# Meeting a Greasy Edge: A Minibinder for a Bacterial UspA-Domain Protein

How does a small protein hold on to a surface that is mostly greasy but dotted with charge? The target, a UspA domain-containing protein from bacteria, poses that problem. Its site combines a strand edge, whose backbone is open to pairing, with a helix rich in phenylalanine that also carries lysine and glutamate. A binder must cover the nonpolar parts and keep its own charges where they can be matched.

Structures and outcomes alike are computed here; none is measured.

Target: MLNFKNILYSIDLDSKNISSLEKALEFAQFFNCPIHILYVNDIEAGYRHPTDREDAVALRVKEIVPESILENLDIIYAVSKGKTAEEIFRYAQNNNIDLIIVGHKHRGKLYSSLFDSTDVNIIDAASLPVLVIPEK

Starting binder, 65 residues: GKRWVFVLDIDSEDEEITRKAIRARARLIQAIVNSDVPAEVKLSGNKVTITQDGEIIERTIDLDQ

Here is the predicted structure of the unmutated complex.
Amino acid sequence: MLNFKNILYSIDLDSKNISSLEKALEFAQFFNCPIHILYVNDIEAGYRHPTDREDAVALRVKEIVPESILENLDIIYAVSKGKTAEEIFRYAQNNNIDLIIVGHKHRGKLYSSLFDSTDVNIIDAASLPVLVIPEK
Amino acid sequence: GKRWVFVLDIDSEDEEITRKAIRARARLIQAIVNSDVPAEVKLSGNKVTITQDGEIIERTIDLDQ
Repeated sequence: MLNFKNILYSIDLDSKNISSLEKALEFAQFFNCPIHILYVNDIEAGYRHPTDREDAVALRVKEIVPESILENLDIIYAVSKGKTAEEIFRYAQNNNIDLIIVGHKHRGKLYSSLFDSTDVNIIDAASLPVLVIPEK
Repeated sequence: GKRWVFVLDIDSEDEEITRKAIRARARLIQAIVNSDVPAEVKLSGNKVTITQDGEIIERTIDLDQ
């Protein structure tokens, strides 16, 4: 029986979606496996304060998540630049990700990018489980 | 192919209720992914929807363990 060995969470640094990150971290704790927090610098997303720096992502997470939760986890911070869906699945393939977690408000932009992408073949070839955490 | 989409729609402000609900769903997600079912599987709330060859099967699962 296979356990999840690497979980990916795609973070939106402009988002009010703090609760989706906290829930993703709880999944990582339950599976007792590394969680990759990936920020995709996607020019078409229109982020207010985009970054290419992994330490900026780490700082943002440390600002919103209690240290007692973070210190019990194996967290890998990453940044990529490109189209969100393509970079998520490229990262997942290259890092042995076996569960992708996305947060979004009303199942909006990020969820749509994963399932309404014009590159359906990349998504189908990955055959990866996706967990959607809606935010109200 | 196989396509697993899970929706975590926990509507509780209580941290302990939320943690319990997450753990129950994590167990179920792991079991579904490990089942190697050649179908599209969606989990939302306590409902599992399986779509195979155009047929839709819905089941309600007791997650209160």

In the starting model, the binder's strand 1 (Arg3 to Leu8) pairs with the target's strand at Val130 and Val132. The binder's helix 1 lies over the target's Lys23, Glu26, Phe27, Phe30 and Phe31, and reaches the target's first residues. This design is the first baseline. Each variant changes the current baseline and replaces it only if it ranks better.

## Strand 1 and the helix 1 face

Q: Binder Ile22 sits on helix 1, and Ile10 in the loop before it. What does Ile10Leu + Ile22Thr do?

A: The variant is predicted to be very harmful, and the baseline stays. Ile22 starts against the target's Lys23, Glu26 and Phe27, while Ile10 only grazes Lys23. With both substitutions, the model no longer places the binder reliably. Threonine is smaller and more polar than isoleucine, which may leave Phe27 poorly covered, but the pair is not separated.

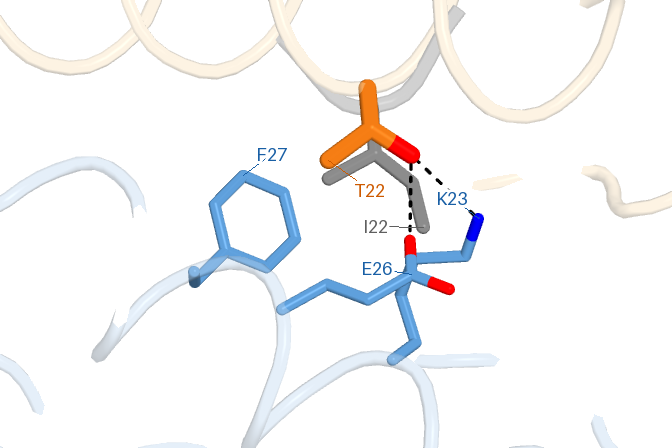
Close-up of Ile22Thr near target Lys23, Glu26 and Phe27, with the old side chain gray, the new one orange and the target's residues blue. These views use one predicted model apiece and draw its polar contacts as dashes; the discussion ignores those that don't recur across predictions.

Q: How does strand 1 take two polar side chains, Phe6His + Leu8Lys?

A: This ranks far worse than the baseline, which is kept. Phe6 covers target Leu131 and its backbone pairs with Val130 and Val132. Leu8 lies against Lys23, Phe27 and Ile133, with its backbone bonded to Val132. The variant has no dependable predicted placement. A likely reason is that Lys8 brings charge into a nonpolar spot.

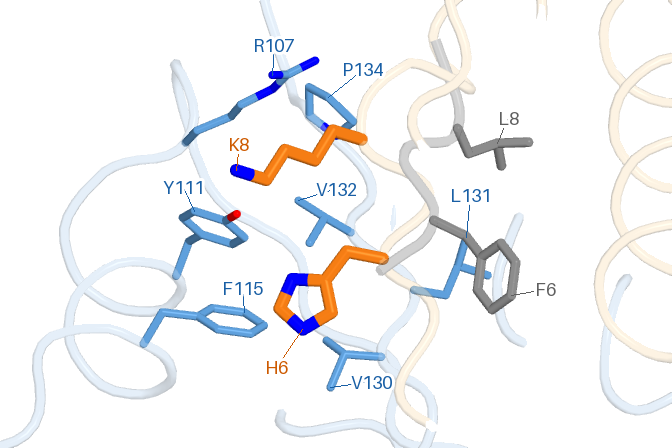
Close-up of Phe6His and Leu8Lys, the variant laid onto the earlier design's pose, with target residues including Tyr111, Phe115, Leu131 and Val132.

Q: What if the changes stay nonpolar, as in Leu8Ile + Arg23Leu?

A: The variant is predicted to be harmful, though the interface survives; the baseline holds. Ile8 keeps Phe27 and the backbone bond to Val132, and trades Lys23 and Ile133 for Leu131. On helix 1, Leu23 still covers Phe30 but loses Arg23's salt bridge with target Glu26. That lost charge pairing may contribute, although Ile10 and Ile29 gain contacts elsewhere.

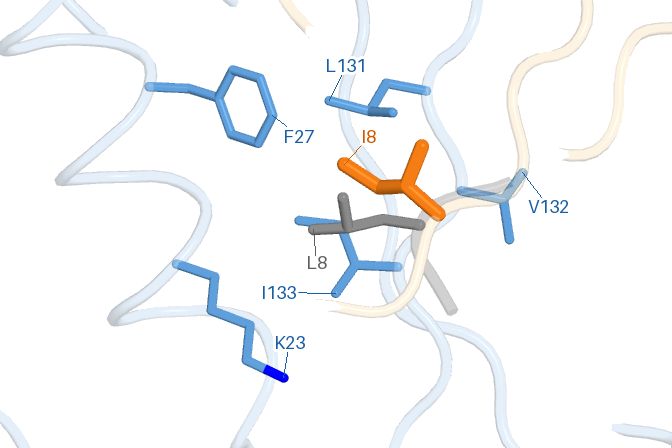
Close-up of Leu8Ile with target Lys23, Phe27, Leu131, Val132 and Ile133.

Q: Binder Gln30 lies farther along helix 1, and Lys2 precedes strand 1. What does Lys2Gln + Gln30Lys do?

A: It is predicted to be very harmful, so nothing is carried forward. Gln30 begins with a hydrogen bond to target Asn3 and rests on Phe31; Lys2 makes only a faint contact with Ser127. Afterward the binder has no trustworthy modelled position. Lysine's charge is probably a poor match for Phe31, but the two substitutions are untested apart.

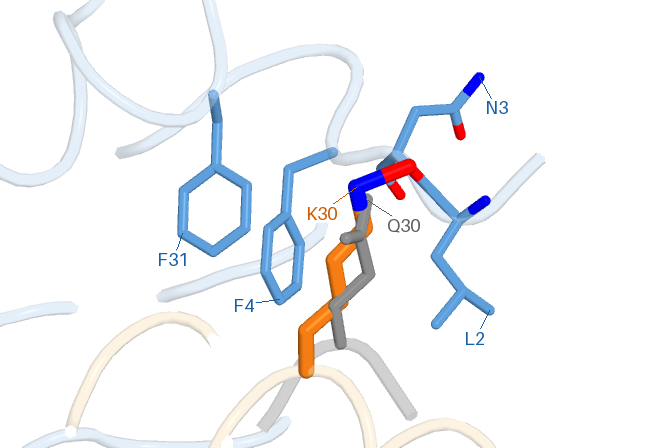
Close-up of Gln30Lys with target Leu2, Asn3, Phe4 and Phe31.

Q: Does one greasy side chain serve as well as another in Phe6Leu + Ile29Leu?

A: The variant ranks far worse, and the baseline remains. Phe6 covers Leu131 on the target strand, while Ile29, on helix 1, nestles against Phe4 and Phe27. The predicted complex loses its reliable arrangement. Leucine is smaller than phenylalanine, so position 6 may cover less surface, yet the contacts cannot say which substitution matters more.

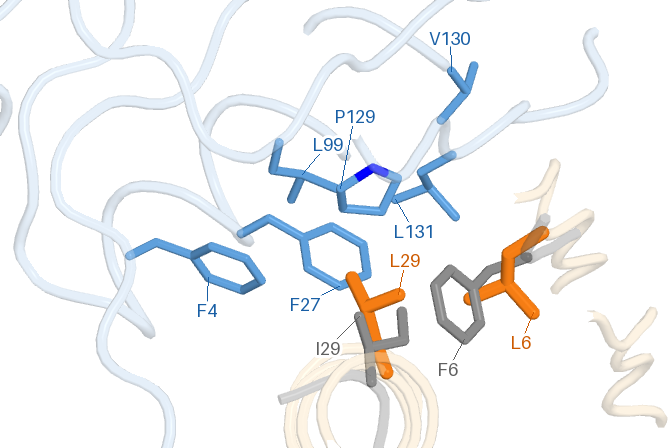
Close-up of Phe6Leu and Ile29Leu with target Phe4, Phe27, Leu99, Pro129, Val130 and Leu131.

## The outer strands and the loop before helix 1

Q: Strands 2 and 3 lie away from the main contact surface. What follows from Lys42Phe + Gln52Ile there?

A: The variant is predicted to be helpful and becomes the new baseline. Neither position has a steady contact with the target before or after, so the contacts do not explain the gain. Both substitutions are carried forward together, without knowing which one helps.

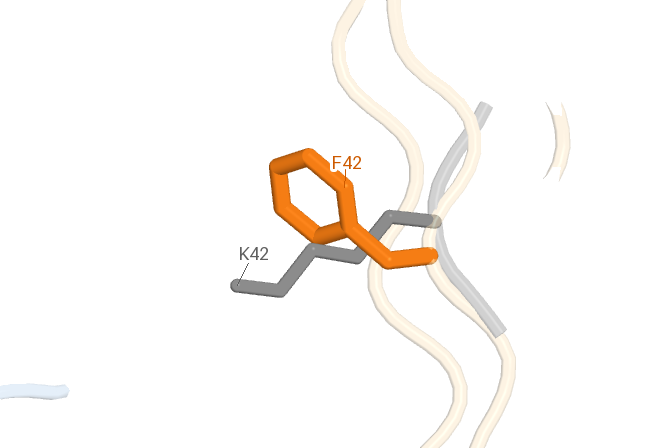
Close-up of Lys42Phe, with no target residue close enough to be drawn.

Q: What does Ser12Asp + Arg25Ala do, with one change in the loop and one on helix 1?

A: It ranks better, and both substitutions join the baseline. Asp12 comes just within reach of target Lys136. Arg25 touches nothing steadily, whereas Ala25 rests on Phe27. Ile10 gains Lys23 and Ile29 gains Leu131, while Val5 loses Phe115 and Leu8 loses Lys23 and Ile133. A small, uncharged side chain may suit the surface near Phe27 better than arginine, but the pair shares the credit.

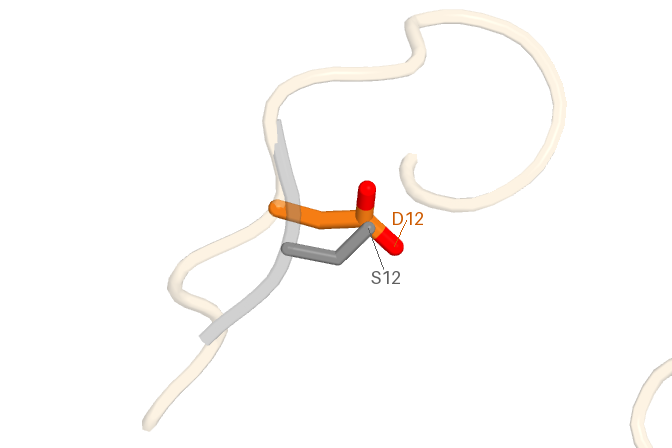
Close-up of Ser12Asp, with no target residue close enough to be drawn.

## Helix 1 and the strand 2 fringe

Q: How does trimming or reshaping three side chains, Arg19Ala + Ile22Leu + Phe42Ile, fare?

A: This is predicted to be harmful; the baseline is unchanged. Leu22 keeps Glu26 and Phe27 but loses Lys23. Arg19's light contact with Glu26 disappears, as does Phe42's with Gly108 and Lys109. Farther off, Arg27 leaves Phe30 and Gln30 loses its bond to Asn3. Leucine's different shape may fit less well at position 22, but three changes are mixed here.

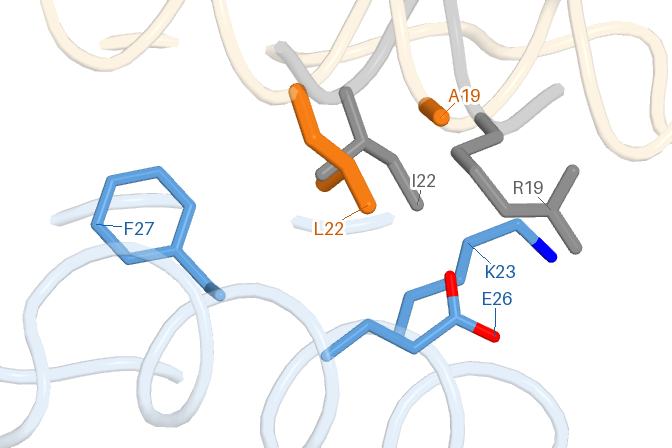
Close-up of Ile22Leu and Arg19Ala with target Lys23, Glu26 and Phe27.

Q: What happens at the seam between strand and helix with Trp4Phe + Ile29Lys?

A: The variant ranks far worse and is set aside. Trp4 lies on target Pro129 while its backbone pairs with Val130; Ile29 now covers Phe4, Phe27 and Leu131. After the change, no placement is predicted with confidence. Putting lysine's charge among these nonpolar residues is a plausible cause, though Trp4Phe may also contribute.

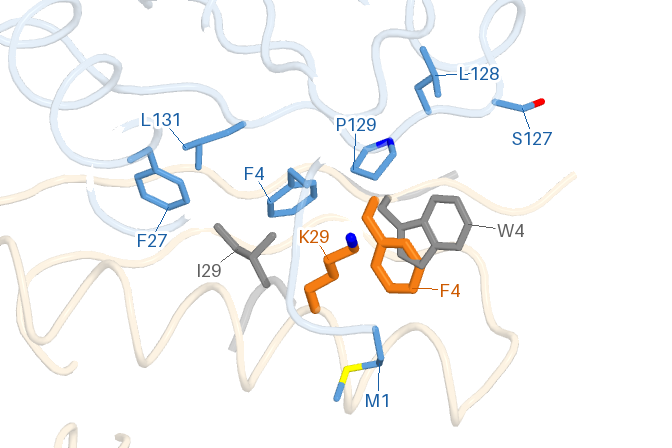
Close-up of Trp4Phe and Ile29Lys with target residues including Phe4, Phe27, Pro129 and Leu131.

Q: What does Arg23Glu + Phe42Gln do?

A: It is predicted to be very harmful, and the baseline stands. Glu23 still lies against Phe30, and Gln42 lightly meets Lys109 and Tyr111. Val33 loses Phe4, and Asn34's side chain loses its bond to the backbone of Met1, while Val5 gains Ile123 and Asp9 gains Pro134. The reversed charge at position 23 may be unwelcome near target Glu26.

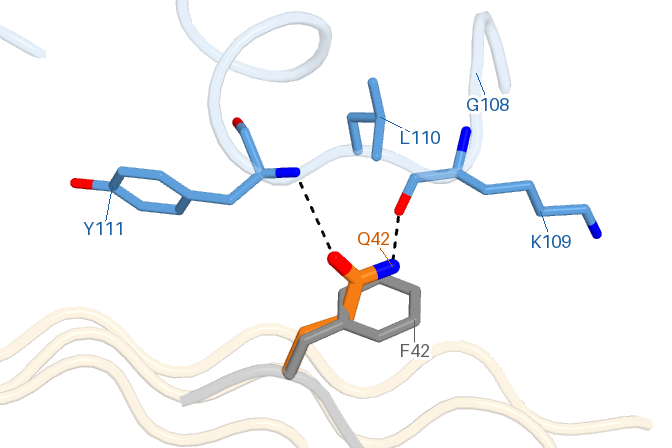
Close-up of Phe42Gln with target Gly108, Lys109, Leu110 and Tyr111.

## The start of helix 1

Q: What is the effect of Glu13Asp + Glu15Pro + Leu43Phe, at the helix start and on strand 2?

A: The variant is predicted to be helpful, and all three substitutions enter the baseline. None of the three positions touches the target before or after. Elsewhere, Arg3 gains Ile123 and Val5 gains Phe115 and Ile123, while Ile10 loses Lys23 and Asn34 loses its bond to Met1's backbone. These shifts do not show why the ranking improves, or which substitution is responsible.

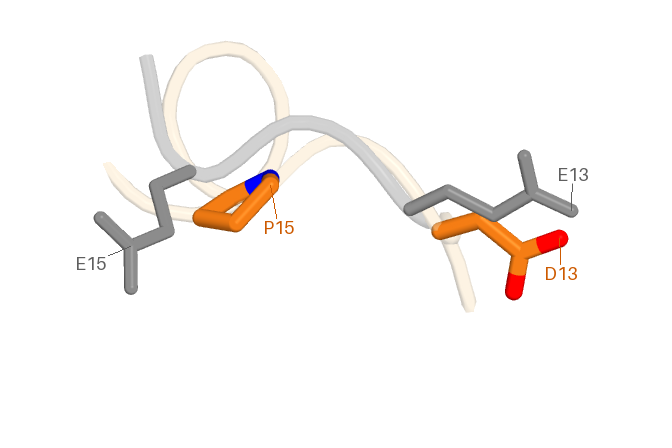
Close-up of Glu13Asp and Glu15Pro, with no target residue close enough to be drawn.

## The phenylalanine patch and its surroundings

Q: Can the helix 1 face accept Arg23Tyr + Ala26Arg + Gln30Thr?

A: The variant ranks far worse, leaving the baseline in place. Tyr23 still covers Phe30. Arg26 keeps Phe30 and Phe31 but loses Phe27, which Ala26 had also touched. Thr30 retains only Met1, giving up Phe31 and the hydrogen bonds to Asn3 and Leu2's backbone. Large, charged arginine may be a poor replacement for small alanine here, but the three effects are not isolated.

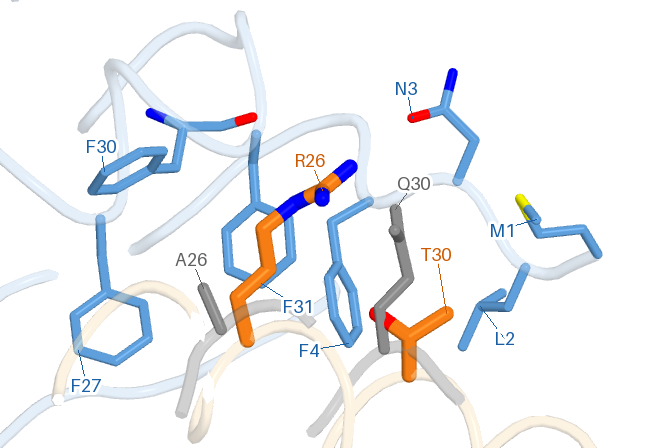
Close-up of Gln30Thr and Ala26Arg with target residues including Met1, Asn3, Phe27, Phe30 and Phe31.

Q: What does Ala25Ile + Phe42Thr do?

A: It is predicted to be harmful, and the baseline is retained. Ile25 still rests on Phe27, while Thr42 loses Phe42's contact with Tyr111. Arg3 and Val5 also leave Ile123, and Ile29 leaves Phe27. The bulkier side chain at position 25 may crowd the helix contact, though the substitutions cannot be told apart.

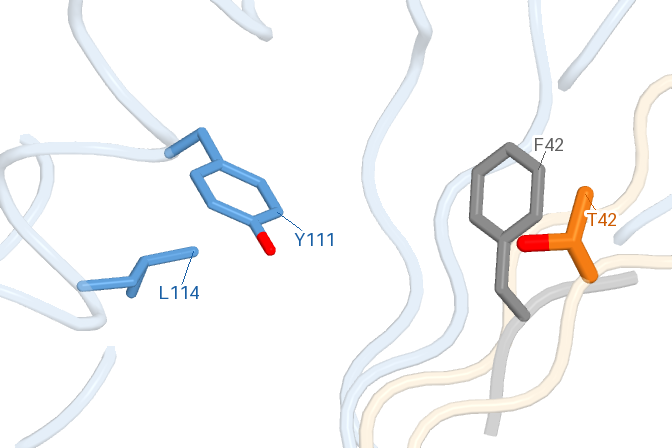
Close-up of Phe42Thr with target Tyr111 and Leu114.

Q: What if Gln30 becomes nonpolar and strand 2 gains a charge, in Gln30Leu + Ser44Glu?

A: The variant is predicted to be harmless, ranking about level with the baseline, which stays. Leu30 gives up the hydrogen bonds to Asn3 and Leu2's backbone but covers Met1, Asn3, Phe4 and Phe31. Glu44 forms a salt bridge with target Lys109. New nonpolar contact may offset the lost hydrogen bonds.

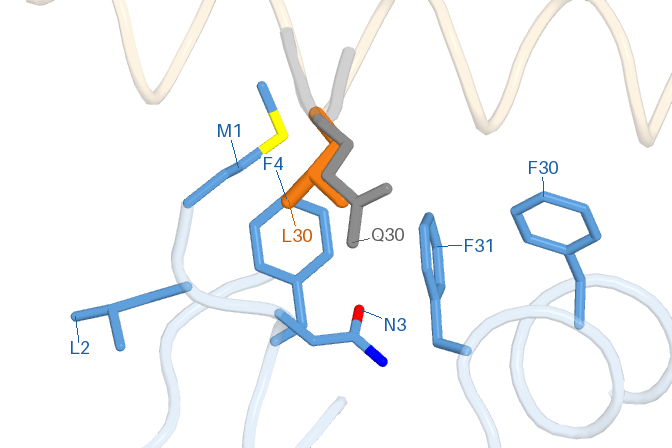
Close-up of Gln30Leu with target Met1, Leu2, Asn3, Phe4, Phe30 and Phe31.

Q: How does the interface respond to Arg3His + Ile22Glu + Ala25Phe?

A: This ranks far worse, so the baseline does not move. Glu22 faces like charge at target Glu26; it touches Phe27 and Phe30 but loses Lys23. Phe25 exchanges Phe27 for Leu131, and His3 only skims Ile123 and Asp124. Repulsion between the two glutamates is a reasonable suspect, not an isolated cause.

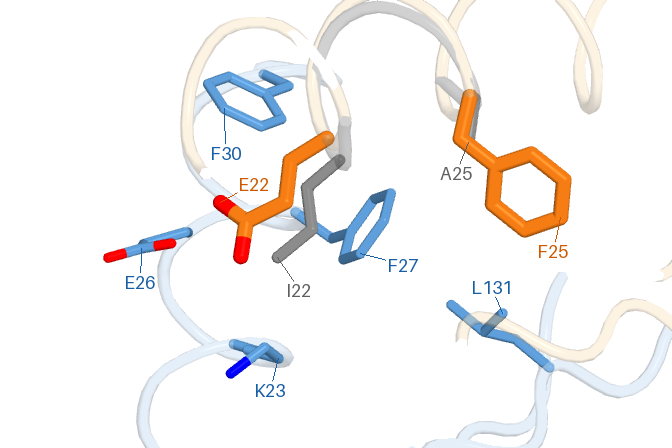
Close-up of Ile22Glu and Ala25Phe with target Lys23, Glu26, Phe27, Phe30 and Leu131.

## Back to strand 1 and the helix 1 end

Q: What do the polar substitutions Phe6Arg + Leu8Asn do on strand 1?

A: They are predicted to be very harmful together, and the baseline remains. Phe6 covers Leu131, Leu8 covers Phe27 and Ile133, and both backbones pair with the target strand. The variant loses any dependable modelled position. Polar side chains probably serve this nonpolar surface poorly.

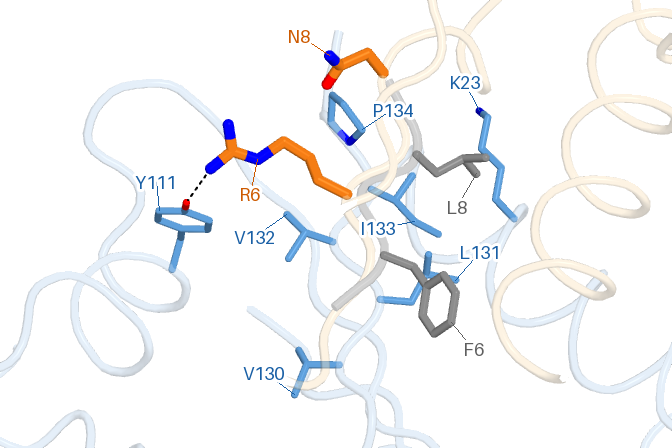
Close-up of Phe6Arg and Leu8Asn with target residues including Lys23, Leu131, Val132 and Ile133.

Q: And what does Gln30Leu + Phe42Lys do?

A: The pair is predicted to be harmless, with a ranking close to the baseline's, so the baseline is kept. Leu30 touches Asn3 and Phe4 but loses Met1, Phe31 and Gln30's hydrogen bonds. Lys42 no longer meets Tyr111. Val5, Leu8 and Asn34 each lose a contact too. Leucine's nonpolar contact may again compensate for lost polar ones.

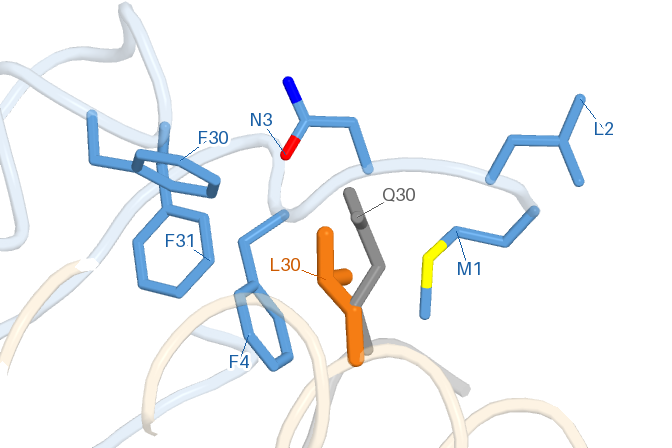
Close-up of Gln30Leu with target Met1, Leu2, Asn3, Phe4, Phe30 and Phe31.

The overall best is therefore the baseline set by Glu13Asp + Glu15Pro + Leu43Phe, which also carries Lys42Phe, Gln52Ile, Ser12Asp and Arg25Ala. It ranks far better than the start, with a confidently predicted interface.

Final binder: GKRWVFVLDIDDDDPEITRKAIRAAARLIQAIVNSDVPAEVFFSGNKVTITIDGEIIERTIDLDQ

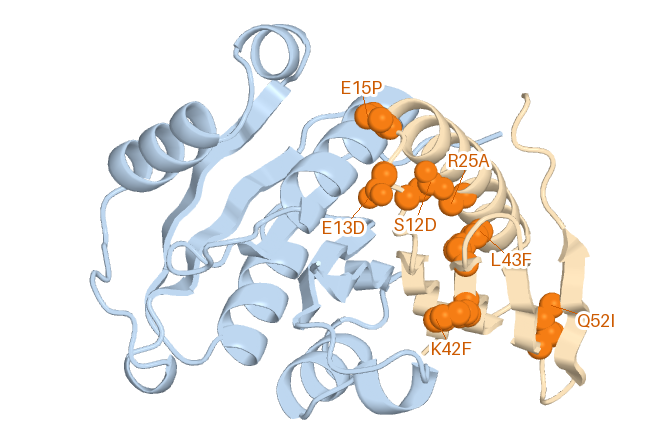
The whole final complex, with the target pale blue, the binder pale orange and the side chains that differ from the start as orange spheres.

## What this target wants from a binder

The predictions favor a nonpolar strand 1 paired with the target's Val130 and Val132. Phe6 and Leu8 carry its center, and every variant that changes either ranks worse. Trp4 covers Pro129, and its one substitution also falls in a losing variant.

On helix 1, the predictions favor isoleucine at 22 and 29, and small alanine at 25 and 26, facing the target's phenylalanines. Arginine at 23 is the safest choice tried. Position 30 is more forgiving: glutamine and leucine rank about alike, while the variants with lysine or threonine there do far worse.

Position 42 is less clear. Phenylalanine arrives in a helpful pair and lysine appears in a harmless one, but isoleucine, threonine and glutamine all sit in losing variants.

What to avoid, on these predictions, is charge buried against the greasy strand and phenylalanines, glutamate facing Glu26, and extra bulk at 25 or 26. Because substitutions are always tried together, each lesson about a single position remains provisional. Some gains also come from positions that never touch the target, so contacts alone do not tell the whole story.